An arginine on a strand of the target, a PilZ domain-containing protein from an Acidobacteriota bacterium, sits among hydrophobic and acidic side chains at the site addressed here by a 118-residue nanobody. All structures and outcomes below are computed, and none rests on a binding measurement.

Target sequence: MHPGSVNLKSESPAHPTNKSDPDRRGATRYYFAAIAEIIDLDKPGELVSVTRDLSTSGCFVKTTTPFPTGTLVRIRITHSGAEFAAIGHVTANVTPTGMGIVFTEIESNDRAILEGWLADPLSNPPD

Starting nanobody: QVQLVEYGGGSVQAGGYLRLSCVASGSLSRFKLLGWYRQAPGKERELVASILGSDTIKYADSVKGRFTISRDNAKNTVYLQMNSLKPEDTAVYYCAAWTLSPSDGGYWGQGTQVTVSS

The two are predicted to dock like this:
Amino acid sequence: MHPGSVNLKSESPAHPTNKSDPDRRGATRYYFAAIAEIIDLDKPGELVSVTRDLSTSGCFVKTTTPFPTGTLVRIRITHSGAEFAAIGHVTANVTPTGMGIVFTEIESNDRAILEGWLADPLSNPPD
Amino acid sequence: QVQLVEYGGGSVQAGGYLRLSCVASGSLSRFKLLGWYRQAPGKERELVASILGSDTIKYADSVKGRFTISRDNAKNTVYLQMNSLKPEDTAVYYCAAWTLSPSDGGYWGQGTQVTVSS
């Protein structure tokens, strides 16, 4: 019994690839669980949750209290001892179980952090 | 470390105008989002207008077409031109600035009162 690592691998057998549907910008999306700290910048307040999926241009965050479409957010995603931060907004993909977020302002080098996470087998188990 | 100070609040009659200024103690270029927020008595603080990056602007629906946000990087100043003011625009107006750095809830000014009488 290996409780700390089983959750990521249990996602893989149910879906032959680790990819989710493409985002609206066409970036490849992967099922990817990481801690996300989200600040509502329209009505300042904080949400901490977990991503369902991630691409280099956005993510989907699990929540039963999603923000309205178009809400400005600051998001910080933490994985494997590194963090990525962006400002963006909530997309039209809002459901009772979560919300899509697109990244619009990032530091010039931070995109490579996402690319490394999504390509690394140890960080993103085989798709 | 960065201080933000609002100027230009006051009292006007409905249909009037005001221009708010927010002066920063340092360069505005370090911030990813610059915004004006307001808080009316008994209400939550809410975004009125923002500049994301160099030129992506958002307005609250209630102020579209009446308010204009702008900035002057040389003066480290963000402006809010408020035209066709209504009594429901009465609030304390706050300047705020946001970075991608730590989660301290943004950089905020002390606020300036705007009162619009009918």
């Amino acid at each position: 019994m290996h409780p700390g690592s089983v959750n990521l691998k249990s996602e893989s057998p149910a879906h032959p690839t680790n990819k989710s549907d493409p985002d609206r910008r066409g970036a490849t999306r992967y099922y990817f669980a990481a801690i996300a700290e989200i600040i509502d910048l329209d009505k300042p307040g904080e949400l901490v949750s977990v991503t369902r999926d991630l691409s280099t241009s956005g993510c989907f965050v699990k929540t039963t209290t999603p923000f309205p479409t178009g809400t400005l957010v600051r998001i910080r995603i933490t994985h494997s001892g590194a963090e990525f931060a962006a400002i963006g907004h909530v997309t039209a993909n809002v459901t009772p179980t979560g919300m899509g977020i697109v990244f619009t302002e990032i530091e010039s080098n931070d995109r490579a952090i996402l690319e490394g996470w999504l390509a690394d087998p140890l960080s993103n188990p085989p798709d | 470390q960065v201080q933000l100070v609002e100027y230009g609040g006051g009292s006007v009659q409905a249909g009037g105008y005001l221009r708010l200024s927010c002066v920063a103690s340092g360069s505005l270029s370090r911030f990813k989002l610059l915004g004006w927020y307001r808080q009316a008595p008994g209400k939550e603080r809410e975004l009125v207008a923002s500049i994301l990056g160099s030129d992506t602007i958002k307005y609250a629906d209630s102020v579209k077409g009446r308010f204009t946000i702008s900035r002057d990087n040389a003066k480290n100043t963000v402006y809010l031109q408020m035209n066709s003011l209504k009594p429901e625009d009465t609030a304390v107006y706050y300047c705020a600035a946001w970075t991608l750095s730590p989660s301290d809830g943004g950089y905020w000014g002390q606020g300036t009162q705007v009162t619009v009488s009918s």

Numbering is sequential along each chain. The arginine is target R74, which hydrogen bonds to the binder's CDR3 backbone at T99, S101 and P102. Binder W98 lies against target I39 and L41, while framework residues Y37, L47 and W108 meet the target's L41–P44 loop. Each mutant is built on and compared with the working design, the best so far. Mutations always refer to the binder.

In this binder, L100R is predicted to reduce binding sharply. The CDR3 leucine rests on target A85, A86, I87, I106 and E107, whereas the arginine mutant finds no reliable placement. A long, charged side chain probably suits this largely nonpolar patch poorly, despite the glutamate beside it. L100 stays.

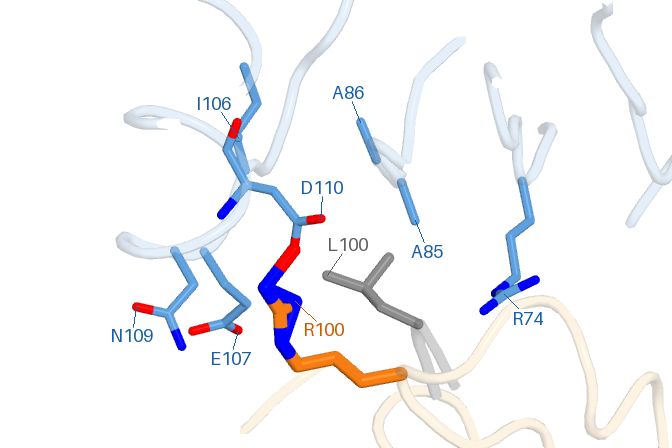
L100R near target A85, A86, I106 and E107, with the old side chain gray, the new one orange and target residues blue. The close-ups each come from a single predicted structure, whose polar contacts are dashed; the text follows the consensus of the predictions, so the two can differ.

Upon S101R, the complex is predicted to form more readily. The CDR3 serine contributes only a backbone hydrogen bond to target R74. The arginine forms salt bridges with target E83 and D110 and hydrogen bonds to the E83 backbone, suggesting that it reaches acidic groups a serine cannot. Binder S103 picks up a backbone bond to R74, and binder K32 settles against target E107. This mutant becomes the working design.

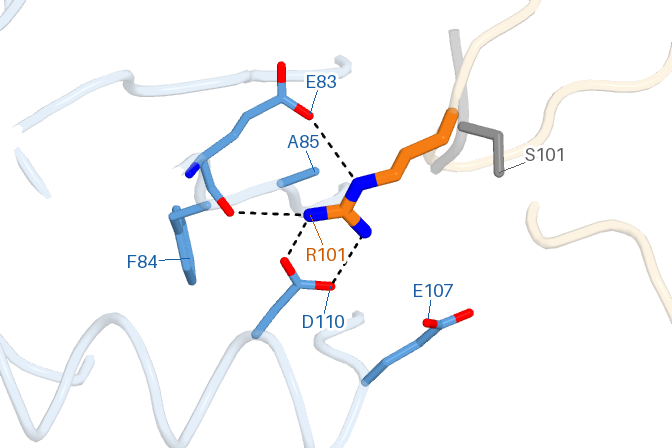
S101R with target E83, A85, E107 and D110.

With W98Y installed, the nanobody is expected to be a far inferior binder. Tryptophan at this CDR3 position covers target I39, L41 and P44, but tyrosine retains only L41. Binder S103 also loses its bond to target R74, and binder D104 its salt bridge with target R76. In this loop, the smaller ring seems to leave the hydrophobic surface underfilled. The mutation is set aside.

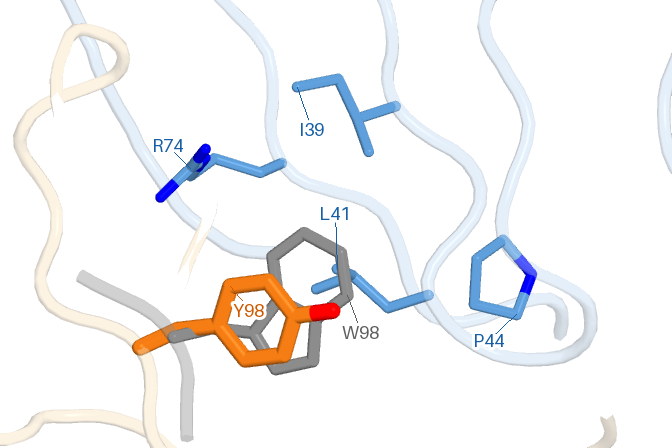
W98Y with target I39, L41, P44 and R74.

If the binder undergoes W98T, its modelled complex forms much less readily. Threonine hydrogen bonds to target R74 but gives up the packing on I39, L41 and P44, while binder S103 and D104 lose interactions with R74. The new polar contact apparently cannot replace a broad aromatic face, and W98 is retained.

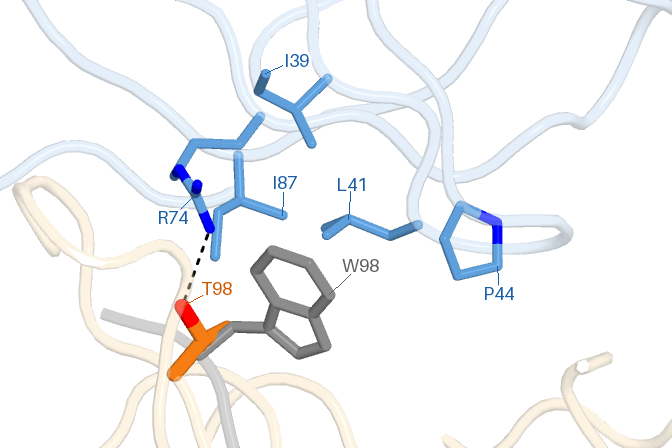
W98T with target I39, L41, P44 and R74.

The K32D/G53F/L100G/P102A mutant should bind far less tightly than the working design, according to the prediction, which yields no dependable binding mode. In CDR1, aspartate replaces a lysine paired with target E107 and may be repelled, while glycine removes the side chain that covers target A85–I87. G53 in CDR2 and P102 in CDR3 only graze the target beforehand. The loss cannot be assigned to any one mutation, and none is kept.

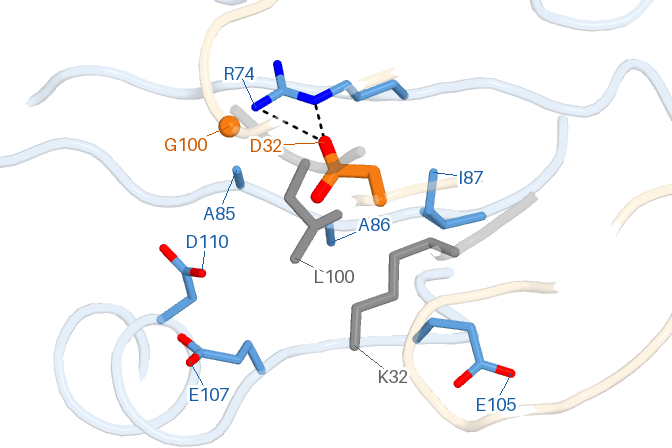
L100G and K32D with target A85, A86, I87, E105 and E107.

For L52Q/G53V/K58R/L100N, the predicted strength of binding shrinks greatly. In CDR2, Q52 trades packing on target I87 for a hydrogen bond to target T104, V53 leans on target E105, and R58 preserves the lysine's bonds to target D42 and G70 but not its contact with L72. N100 still meets target A85 and A86 but leaves I87 and E107, and binder W98 slips off target I39. Lost packing may outweigh the added hydrogen bonds, although the individual effects are unresolved. The working design is unchanged.

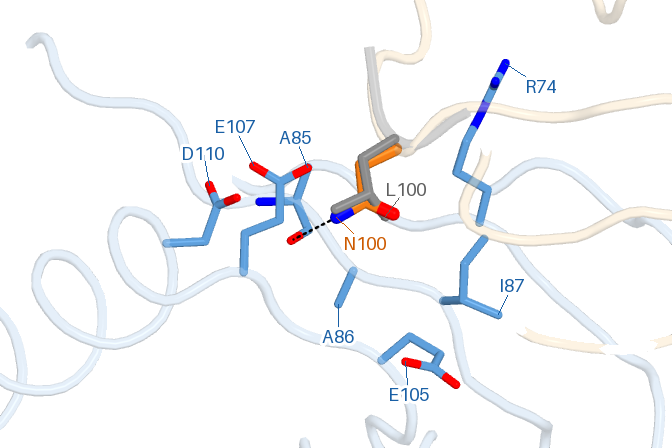
L100N with target A85, A86, I87 and E107.

In this binder, W98Y/T99Y/P102G/D104R boosts predicted binding. D104 pairs with target R74 and R76 but lies close to the like-charged E37; R104 instead forms a salt bridge with target E46 and a backbone bond to R74. Y99 keeps the threonine's backbone bond to R74, and the backbone of binder L100, G102 and S103 now engages target R76. Y98 reaches both target I39 and L41, which it fails to do as a lone mutation. Replacing proline with glycine may let CDR3 settle differently and accommodate the tyrosine, but no single change can be credited. All four enter the working design.

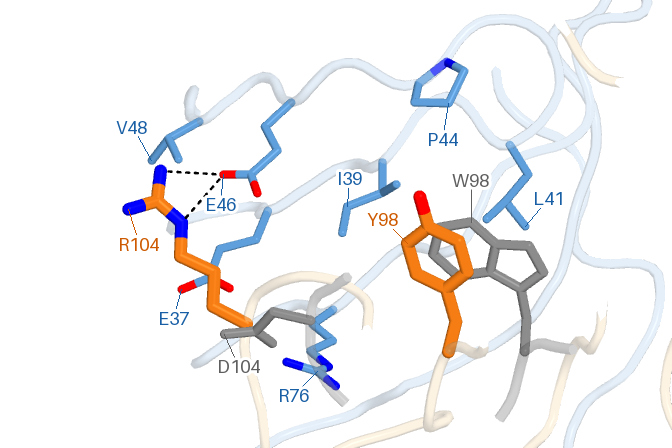
D104R and W98Y with target E37, I39, L41, E46 and R76.

Upon Y98S, the complex is expected to form far less readily. The tyrosine covers target I39 and L41, and with serine the nanobody has no convincing position on the target. As with threonine earlier, a small polar side chain presumably leaves this patch exposed. Y98 stays.

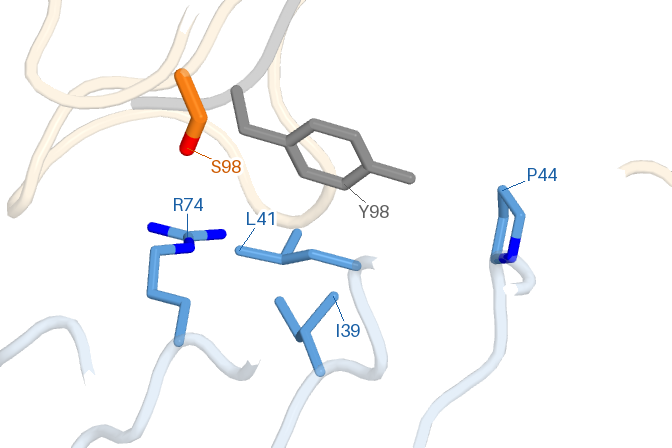
Y98S with target I39, L41, P44 and R74.

With Y98T/L100Q/R101L/R104W installed, the nanobody is predicted to be a much poorer binder. No trustworthy complex emerges, so the new contacts are unknown. Polar residues replace the hydrophobic ones at 98 and 100, while nonpolar residues replace the arginines paired with target E83, D110 and E46. Any of these apparent mismatches could contribute, and the set is discarded.

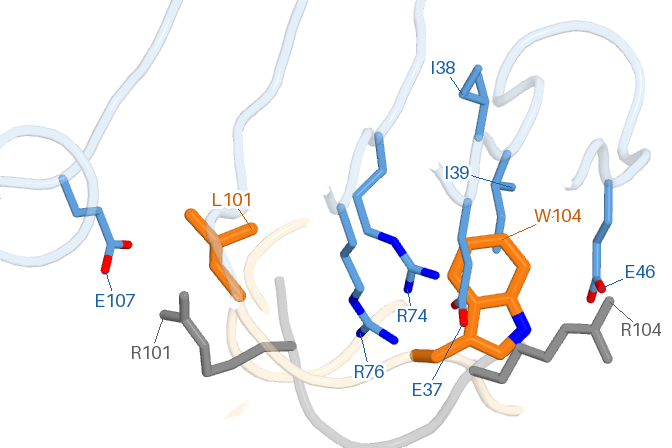
R104W and R101L, with the mutant laid onto the earlier design's pose, near target E37, E46, R74, R76 and E107.

If the binder undergoes Y98H, its computed complex forms much less readily. Histidine keeps the contact with target L41 but loses I39, and the backbone bond of binder S103 moves from target R76 to R74. Aromatic character alone thus seems insufficient, and this smaller, more polar ring is not adopted.

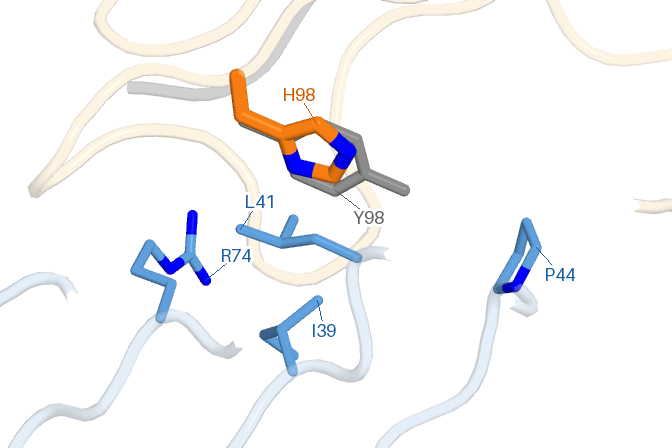
Y98H with target I39, L41, P44 and R74.

The L100F mutant is expected to bind far less tightly than the working design. Phenylalanine retains the leucine's packing on target A85–I87 and E107 and adds E105, but loses the backbone bond to target R76. Binder S103 also releases R76, and binder Y98 leaves target I39. The bulkier ring may displace CDR3, so that extra local contact comes at the expense of neighbouring interactions. Leucine remains.

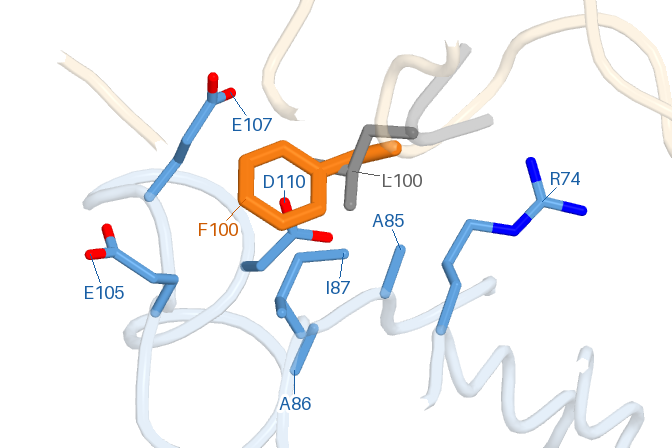
L100F with target A85, A86, I87, E105 and E107.

For Y98I/L100Y/R101D/G105H, the modelled strength of binding falls steeply. The nanobody adopts a different pose, with I98 against target P121, Y100 brushing target Y30, L118 and A119, and H105, in place of a noncontacting glycine, skimming target P126. D101 has no stable partner. An aspartate would plausibly be repelled by target E83 and D110 at the original site, but the accompanying mutations obscure its role. None is carried forward.

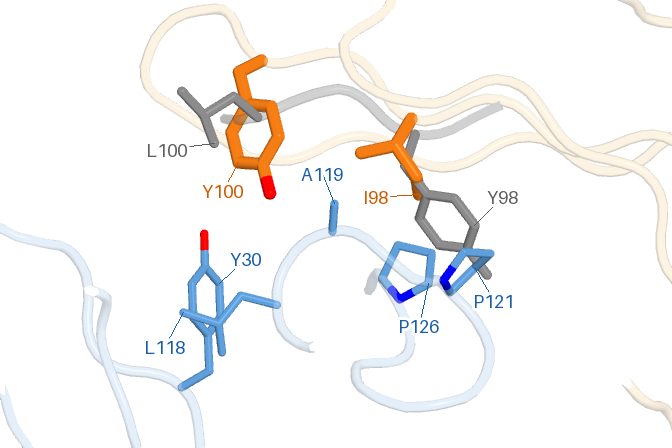
L100Y and Y98I, with the old binder laid onto the new pose, near target Y30, L118, A119, P121 and P126.

In this binder, G53S is predicted to strengthen binding. Neither glycine nor serine at this CDR2 position makes lasting contact with the target. Nearby, binder S54 and T56 gain hydrogen bonds to target E105, and binder K58 regains its bond to the backbone of target G70, although binder L52 and L100 lose contact with target I87. The benefit is probably indirect, perhaps through the shape of CDR2. S53 joins the working design.

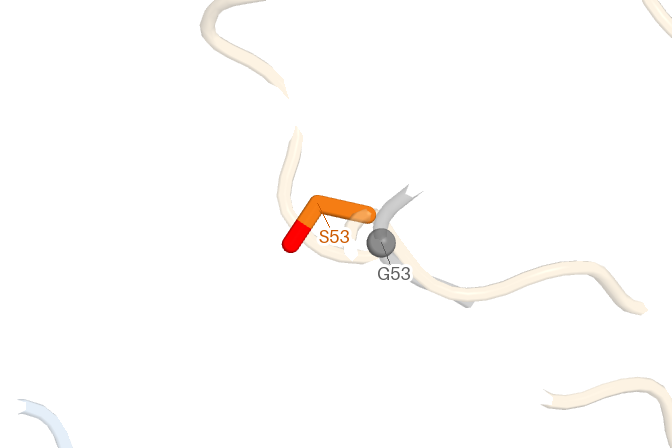
G53S, with no target residue close enough to be drawn.

Upon Y99F, the complex is predicted to form about as readily as before. Both residues bond to target R74 through their backbone, so the tyrosine hydroxyl appears dispensable. The working design keeps Y99.

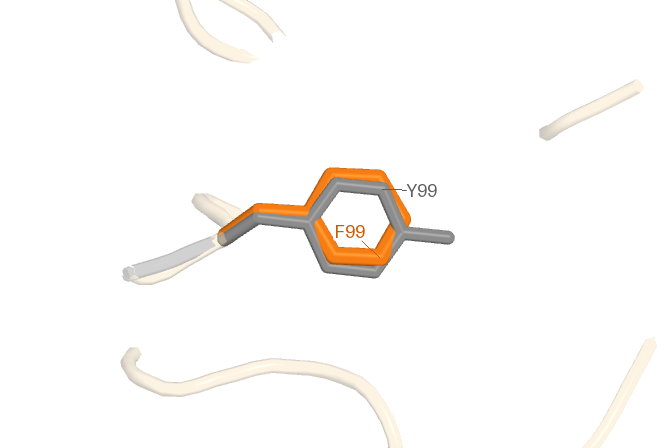
Y99F, with no target residue close enough to be drawn.

With G102K installed, the nanobody is expected to be a roughly equivalent binder. Glycine and lysine each make only glancing contact with target R76 in this comparison, and the added charge finds no partner. G102 is retained.

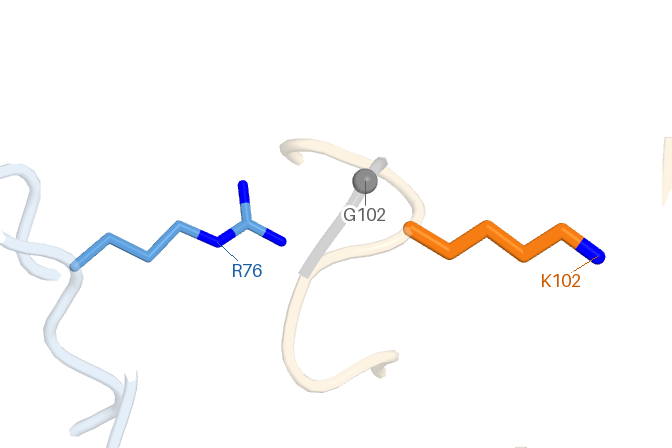
G102K beside target R76.

The best design overall carries G53S/W98Y/T99Y/S101R/P102G/D104R. It is predicted to bind far better than the starting nanobody, with a confidently modelled interface.

Final nanobody: QVQLVEYGGGSVQAGGYLRLSCVASGSLSRFKLLGWYRQAPGKERELVASILSSDTIKYADSVKGRFTISRDNAKNTVYLQMNSLKPEDTAVYYCAAYYLRGSRGGYWGQGTQVTVSS

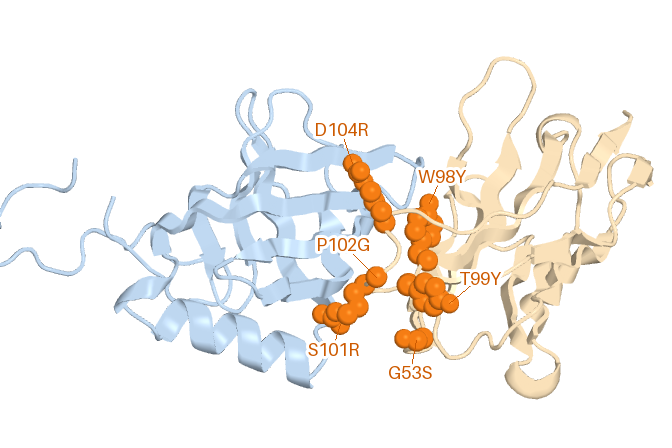
The final complex, with the target pale blue, the binder pale orange and the side chains that differ from the start as orange spheres.

The predictions favor a binder that covers two hydrophobic patches and pairs with the acidic residues around them. Target I39 and L41 call for a large aromatic residue at binder position 98, either tryptophan in the earlier CDR3 or tyrosine in the remodelled one. Target A85 and A86 suit leucine at 100, where both arginine and phenylalanine fare badly. Arginine at binder 101 pairs with target E83 and D110. In the final model, binder R104 likewise pairs with target E37 and E46, and binder K32 with target E105 and E107, although neither is tested alone.

Target R74 and R76 are held by the CDR3 backbone, with some latitude in the side chains at 99 and 102. The L41–P44 loop of the target is held throughout the successive working designs by the nanobody framework and K58, and serine at binder 53 is favored, apparently because it helps S54 and T56 reach target E105. The changes to avoid are small or strongly polar residues at 98, charge or extra bulk at 100, and probably the loss of positive charge opposite the target's acidic side chains.